# Side-chain changes in a minibinder against an SCP2 domain-containing protein

The target was an SCP2 domain-containing protein from Chloroflexota.

Target sequence: MPTFETAEDMQDVLRAMAELIQADAALLQASKGKNLTISYEFPDLDVFFYTNFLDGSVEAGLDEWEDADIQLTMDSDIFDGMFTGRVNAAKAAMKGELAFSGNVASAMRLQGLMDDFKRLYLQAKG

Starting minibinder: MRRRRRSAKEKRRELKEELLELVEEYYEKHQDRAEELEQKIEETEDEEEREEYERELREYQRIGFIFILAYFFGDDDEIKEIIEMAKAILAQ

This is the structural model for those sequences.
Amino acid sequence: MPTFETAEDMQDVLRAMAELIQADAALLQASKGKNLTISYEFPDLDVFFYTNFLDGSVEAGLDEWEDADIQLTMDSDIFDGMFTGRVNAAKAAMKGELAFSGNVASAMRLQGLMDDFKRLYLQAKG
Amino acid sequence: MRRRRRSAKEKRRELKEELLELVEEYYEKHQDRAEELEQKIEETEDEEEREEYERELREYQRIGFIFILAYFFGDDDEIKEIIEMAKAILAQ
Repeated sequence: MPTFETAEDMQDVLRAMAELIQADAALLQASKGKNLTISYEFPDLDVFFYTNFLDGSVEAGLDEWEDADIQLTMDSDIFDGMFTGRVNAAKAAMKGELAFSGNVASAMRLQGLMDDFKRLYLQAKG
Repeated sequence: MRRRRRSAKEKRRELKEELLELVEEYYEKHQDRAEELEQKIEETEDEEEREEYERELREYQRIGFIFILAYFFGDDDEIKEIIEMAKAILAQ
């Protein structure tokens, strides 16, 4: 079965993830000293998501965010597969299934944040 | 000094540290050129030259991003494969 059958299915998970991200003490602590904006587009469902790290706080939501430091485009199943370990992200990018725009140095600022990010995504899925 | 067995967790940590070092070396090798390209893209009036600069910048960003994805999401075998790729690229 596909991970998300409708846009609403994915939006429900992402909305839950946004709430968790904005309230998680470990993630907020790890975000201190980091200013980084990330946007996500899921064209198969016409869904948008953003996570903006603002030196100890995080803003997240489902609006389209222009001019993010890092801009990601992928189908919704690729996103889920990356965070659940079902999809090899590097190979997906090599095959054009994951598109990236932005500064490589900015992406390394995600170091120290990603474990909490993965944990919160899995928690949002339930 | 006494170091005998490495756990699977320690072996994975060592792989990730090796990849991180290669990613940092990739940045150092290309960072000045990437910044120069960004400036040239903004300043050039020749569309063909701009597209060439954009292509070069996109290749730098794409390669770096692939290494970063392996670092964040790869299993041990995937990280080992990407380490060999990074070494080959840096040897050029």

Every structure and binding outcome here comes from prediction, with nothing measured experimentally.

## The binder's second helix and its neighbours

The first mutant, Y27F+Y60Q+Q61M+F72S, was a far poorer predicted binder than the starting design and could not be placed reliably on the target. Binder Tyr27 and Gln61 had rested against target Val104, which binder Tyr60 only grazed. Binder Phe72 had lain against target Leu110, Gln111 and Met114. A small, polar serine would cover little of that largely hydrophobic patch, although any of the four mutations could have contributed.

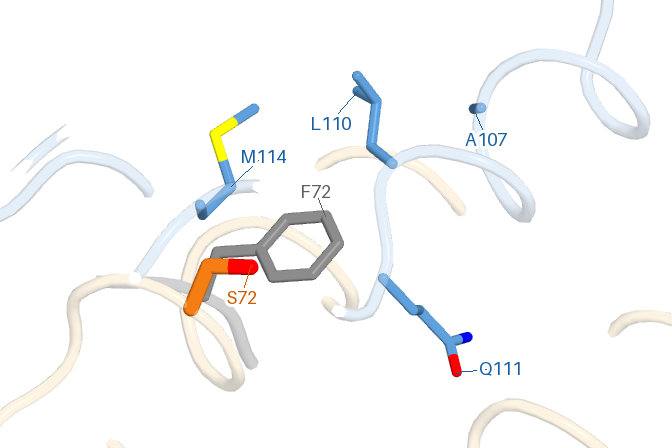
F72S beside target Ala107, Leu110, Gln111 and Met114, with the old side chain gray, the new one orange and target residues blue. Here and below, any dashes link polar atoms that lie close in one sampled model; the text follows the consensus of the predictions, so the two can differ.

L20I+E38P+I68V+E78W also gave a much poorer predicted binder, with no dependable pose. Binder Leu20 had touched target Met108, binder Ile68 had met target Val104, Ala107 and Met108, and binder Glu78 had hydrogen-bonded to target Asn88. Binder Glu38 had no steady contact, but a proline there could have disturbed the first helix. Damage to the fold and to the interface could not be separated.

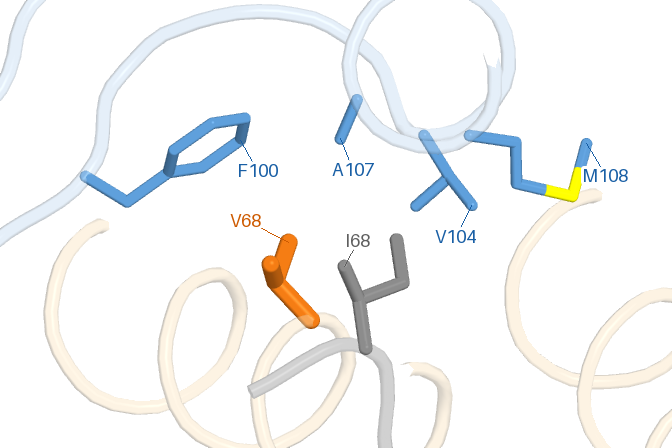
I68V with target Phe100, Val104, Ala107 and Met108.

I68V+A70R+F72Y+F73D made a far poorer predicted binder than the start, again without a convincing complex. Binder Phe73 had nestled among target Met82, Phe83, Ala89, Met114 and Lys118, and binder Ala70 had brushed target Ala90. Burying a charge costs it its surrounding water, so aspartate and arginine were plausible causes. Shortening binder Ile68 or adding a hydroxyl to binder Phe72 may also have hurt.

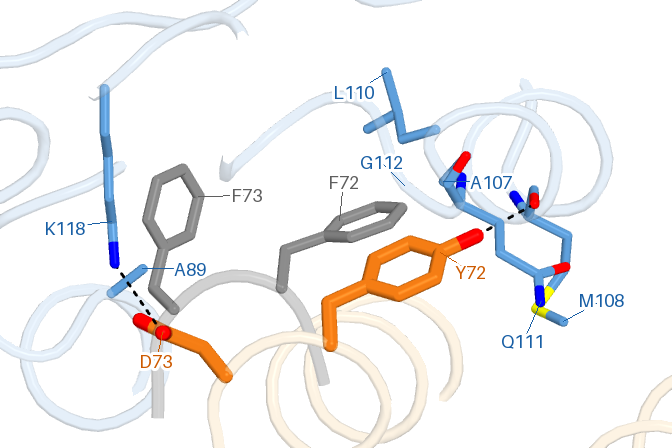
F72Y and F73D near target Ala89, Leu110, Gln111 and Lys118.

## The phenylalanines at binder positions 65 and 72

F65V, made alone, produced a poorer predicted binder than the starting design. The ring of binder Phe65 had reached target Leu72, Leu98 and Phe100, whereas valine reached only Phe100. Binder Leu69 also lost target Ala90, and binder Arg12 came near the like charge of target Lys118. Valine is hydrophobic too, so this patch probably called for length or a broad ring as well.

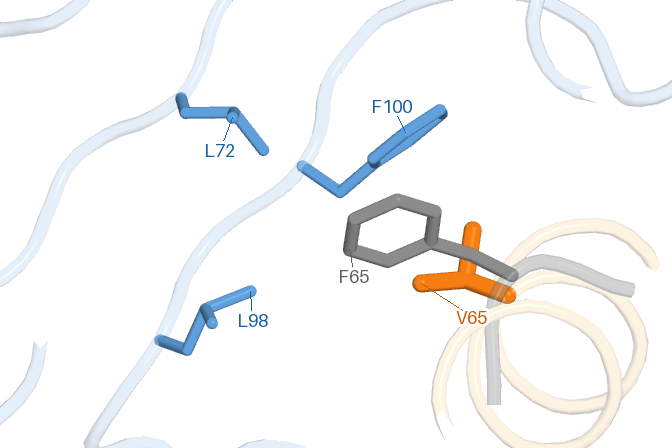
F65V facing target Leu72, Leu98 and Phe100.

The F72L mutant was likewise a poorer predicted binder. Leucine kept target Leu110 and Gln111 but gave up Met114 and a backbone hydrogen bond with target Lys118. Next door, binder Phe73 came away from target Met82 and Phe83. Binder Ile66 traded target Ala90 for Ala93, and binder Glu78 gained target Lys91. The smaller side chain seemed to change how the helix sat.

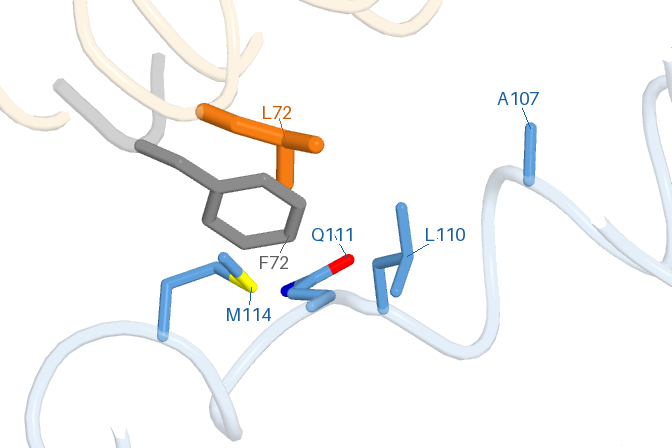
F72L with target Ala107, Leu110, Gln111 and Met114.

With F72A, the design became a far poorer predicted binder and had no trustworthy pose. Alanine favors helices, so the likelier explanation was the space left against target Leu110, Gln111 and Met114. The decline from phenylalanine through leucine to alanine suggested that hydrophobic bulk mattered here. The starting design remained the best so far.

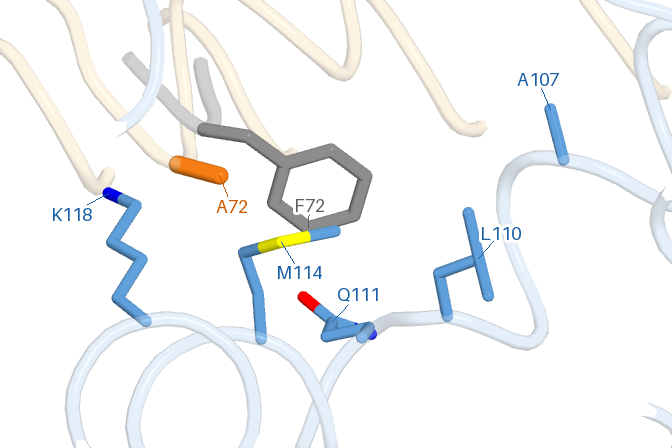
F72A laid onto the earlier design's pose, near target Leu110, Gln111, Met114 and Lys118.

## Around the target's Phe100 strand and Val104 helix

Q61N yielded a better predicted binder and was carried forward. Binder Gln61 had simply leaned on target Val104. Asparagine, one methylene shorter, lay against target Asn103 and hydrogen-bonded to the backbone of Val104. Backbone groups at the start of a helix often lack partners, and the shorter amide may have been well placed to supply one. The gain came even though binder Ile66 lost its packing against target Ala90, as did binder Tyr71 against target Gln111.

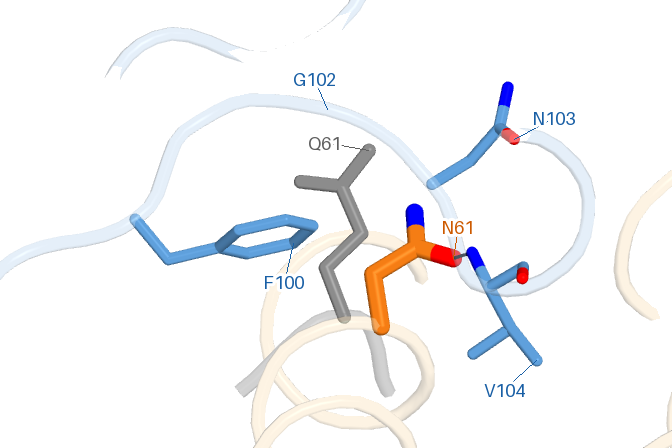
Q61N beside target Phe100, Gly102, Asn103 and Val104.

Adding R62Y left predicted binding about level with the Q61N design, and the mutation was not kept. Binder Arg62 had hardly reached target Met94, while tyrosine met target Ala93 and Phe100 and hydrogen-bonded to the backbone of target Leu98. The contacts did not explain why this fuller fit brought no benefit.

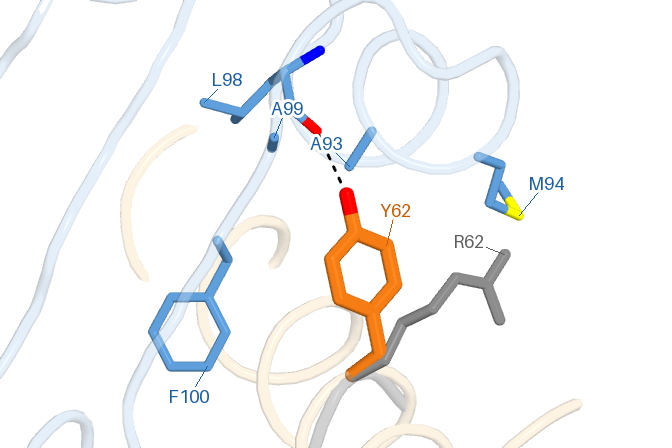
R62Y among target Ala93, Met94, Leu98 and Phe100.

R62N+I68M+L69F+E78H was a far poorer predicted binder than the best design so far, and its placement was uncertain. Binder Leu69 had fitted against target Ala89, Ala90 and Leu98, where phenylalanine may have been too large. However, the mutant also changed the binder residues facing target Met94, Ala107, Met108 and Asn88, so crowding was only one possibility.

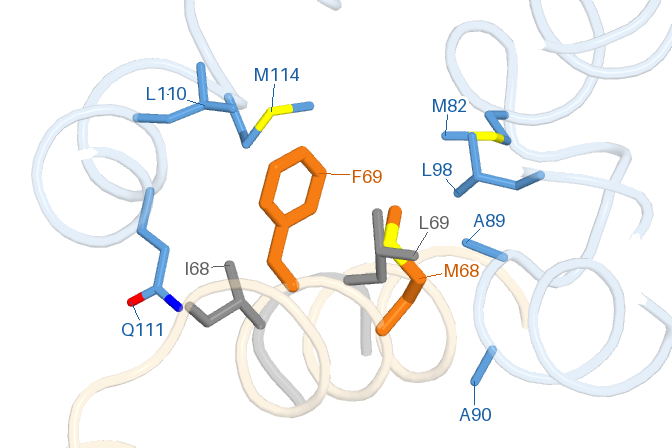
L69F and I68M with target Met82, Ala89, Ala90, Leu98 and Leu110.

I68L made a better predicted binder and joined Q61N in the best design so far. Like isoleucine, leucine touched target Ala107 and Met108. The gains appeared elsewhere: binder Arg62 hydrogen-bonded to the backbone of target Met94, binder Met85 packed against that same methionine, and binder Ile66 recovered target Ala90. Leucine branches farther from the backbone and suits helices better, which may have let the binder settle more snugly.

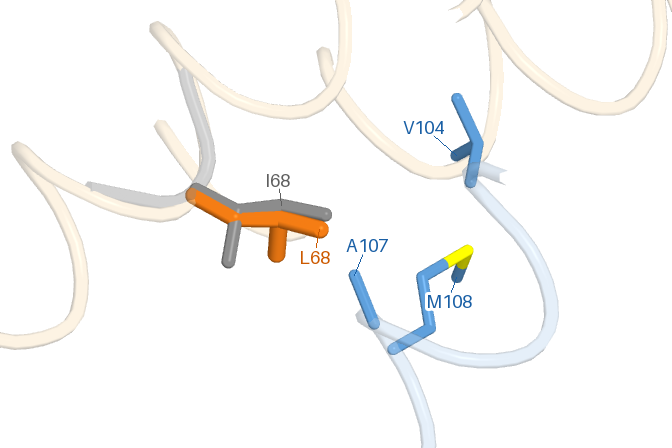
I68L against target Val104, Ala107 and Met108.

## The flanking helices and the centre of the interface

E24R+Y27M+K40L+E78A gave a better predicted binder than Q61N+I68L, and all four mutations were carried forward. Binder Met27 kept the tyrosine's contacts with target Val104, Ala105 and Met108, a nonpolar surface that a flexible methionine might follow well. Binder Arg24 only skimmed target Met108 and Gln111, where glutamate had packed against Met108. Binder Ala78 retained little contact with target Asn88, and binder position 40 had no steady contact before or after.

Meanwhile, binder Leu20 replaced binder Val23 against target Met108, and binder Glu81 regained a salt bridge with target Lys91. No single mutation could be credited.

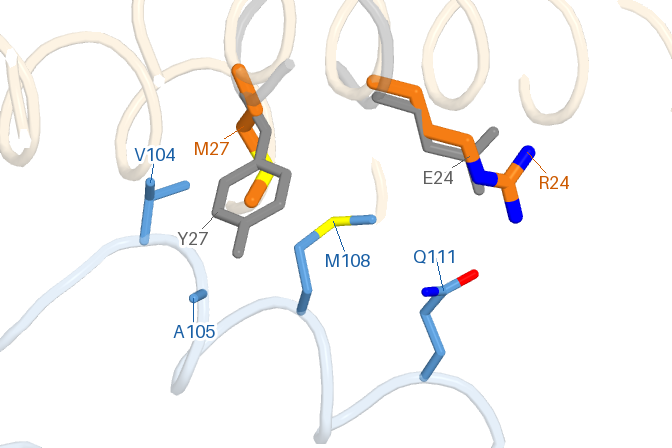
Y27M and E24R near target Val104, Ala105, Met108 and Gln111.

F72L, repeated on this new background, again produced a poorer predicted binder. This time leucine held target Leu110 and Met114 and the backbone hydrogen bond with target Lys118, but lost Gln111. Binder Val23 also took over from binder Leu20 at target Met108. In both backgrounds, leucine appeared too small to span everything the ring had covered.

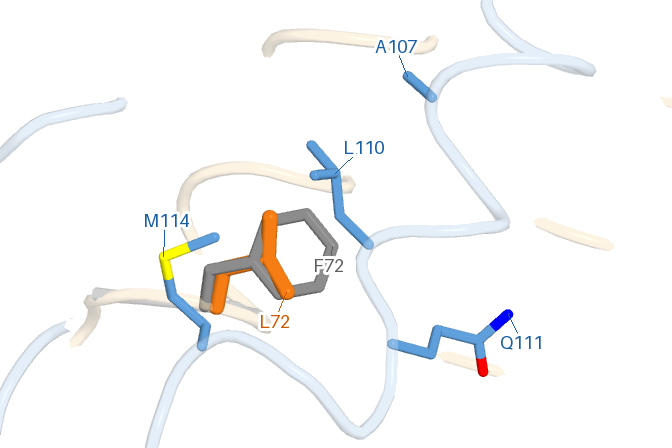
F72L beside target Ala107, Leu110, Gln111 and Met114.

N61A+F73Y+E81Y+I82Y turned the best design so far into a much poorer predicted binder with no reliable pose. It removed the binder amide that had bonded to the backbone of target Val104 and the charge that had paired with target Lys91. It also added a hydroxyl to binder Phe73, in mostly nonpolar surroundings, and put a large ring where binder Ile82 had met target Ala90. Any of these could have been costly.

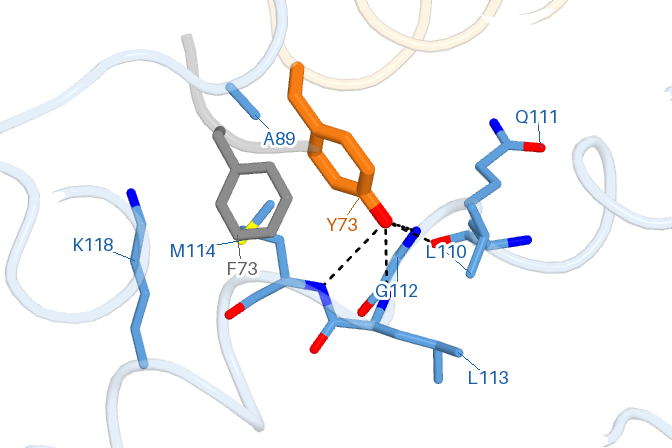
F73Y with target Ala89, Leu110, Met114 and Lys118.

## Facing the target's Met94 and Met108 helices

The I82P mutant was a far poorer predicted binder. Binder Ile82 had rested on target Ala90, but proline made no steady contact, and binder Leu69 lost that alanine too. Proline lacks the backbone hydrogen needed for helical hydrogen bonding, so distortion of the binder's third helix may have mattered as much as the missing side chain.

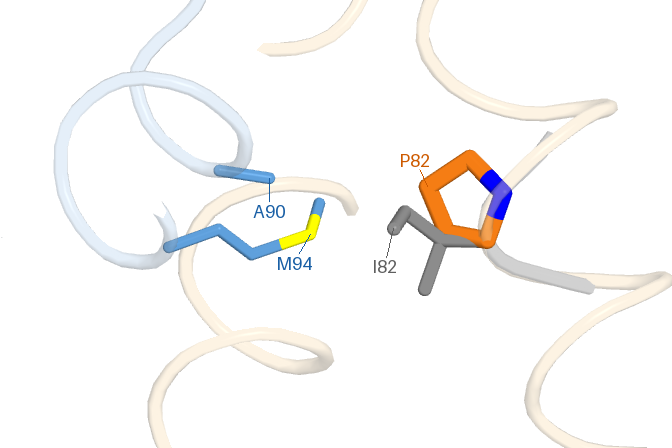
I82P near target Ala90 and Met94.

R62P also resulted in a much poorer predicted binder. Binder Arg62 had only grazed target Ala93 and Met94, so little was lost directly when proline made no lasting contact. Farther away, binder Asn61 lost target Asn103, and binder Leu20 and Met27 left target Met108 as binder Val23 reached it. Since tyrosine had been tolerated here, proline probably acted by disrupting the second helix.

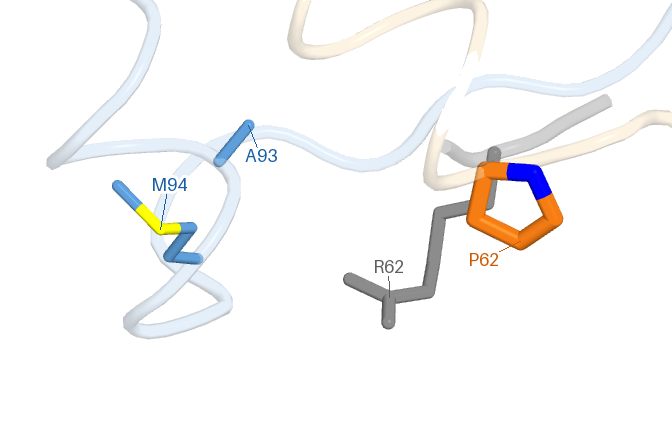
R62P beside target Ala93 and Met94.

L68S gave a far poorer predicted binder, for which no credible complex emerged. Binder Leu68 had covered target Ala107 and Met108. Serine is short and polar, and probably left those nonpolar side chains without a partner. Together with I68L, this suggested a position sensitive to both hydrophobic bulk and shape.

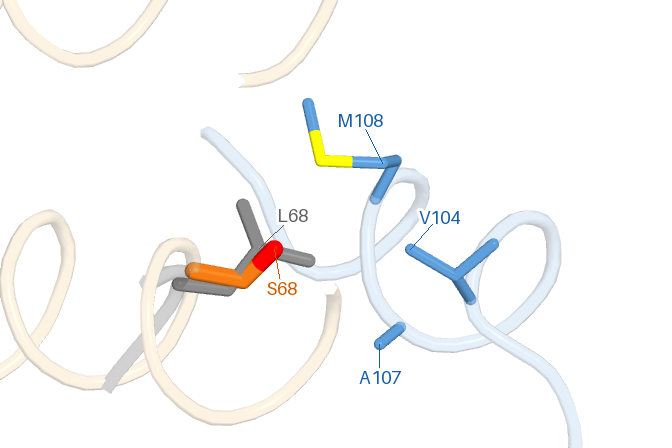
L68S facing target Val104, Ala107 and Met108.

L20F+R24M+F65V+L68R was a much poorer predicted binder than the best design so far and could not be positioned with confidence. Binder Leu20 had packed against target Met108 and Gln111, which binder Arg24 touched lightly. F65V had already been unfavorable alone, and L68R brought a charge to the nonpolar spot at target Ala107 and Met108. Those two were reasonable suspects, though their shares were unknown.

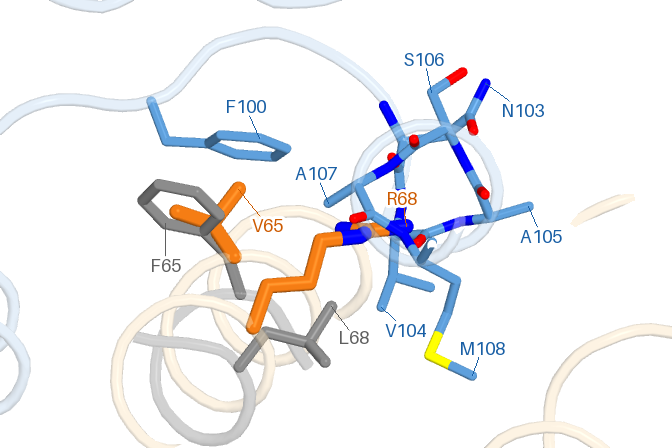
F65V and L68R laid onto the earlier design's pose, near target Phe100, Val104, Ala107 and Met108.

M85D made neither a clearly better nor a clearly poorer predicted binder and was not kept. Binder Met85 had lain against target Met94, which aspartate scarcely reached, while binder Ile66 picked up target Ala93. Position 85 may have been exposed enough for a charge to stay in water.

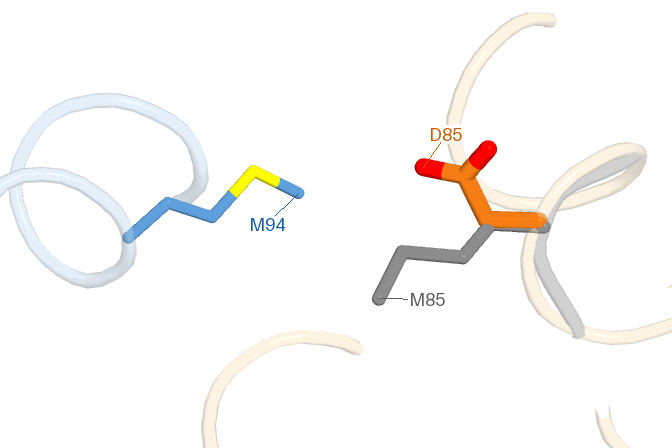
M85D beside target Met94.

## What the target wants from a binder

The best design overall carried E24R+Y27M+K40L+Q61N+I68L+E78A. It was a far better predicted binder than the starting design, with a confidently modelled interface.

Final sequence: MRRRRRSAKEKRRELKEELLELVREYMEKHQDRAEELEQLIEETEDEEEREEYERELREYNRIGFIFLLAYFFGDDDAIKEIIEMAKAILAQ

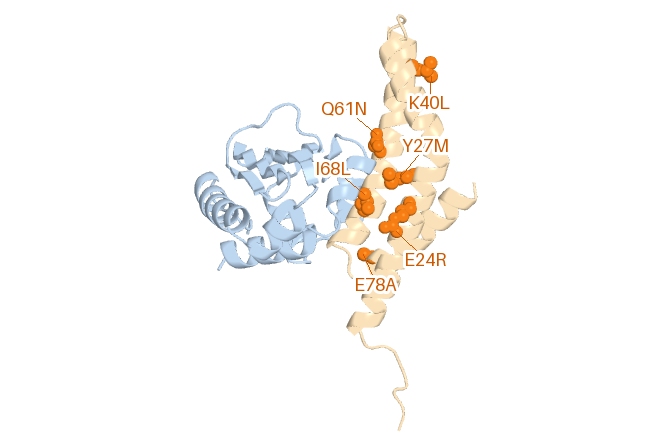
The whole final complex, with the target pale blue, the binder pale orange and side chains that differ from the start as orange spheres.

The predictions favored a hydrophobic face on the binder's second helix. They preferred phenylalanine at binder position 65, against target Leu72, Leu98 and Phe100, and at position 72, against target Leu110, Gln111 and Met114. Leucine suited binder position 68, over target Ala107 and Met108, and asparagine at position 61 added a hydrogen bond to the backbone of target Val104. Binder Leu69 and Phe73 extended the nonpolar face around target Ala89, although neither was changed alone.

On the flanks, the favored design set binder Leu20 and Met27 against target Met108, binder Ile82 against target Ala90, and binder Glu81 opposite target Lys91. Tyrosine at binder position 62 and aspartate at 85 were tolerated without gain. The predictions disfavored smaller side chains at binder positions 65 and 72, a small polar one at 68, and proline within the helices at 62 or 82. Charges on the hydrophobic face also looked unfavorable, though that evidence came only from combined mutations.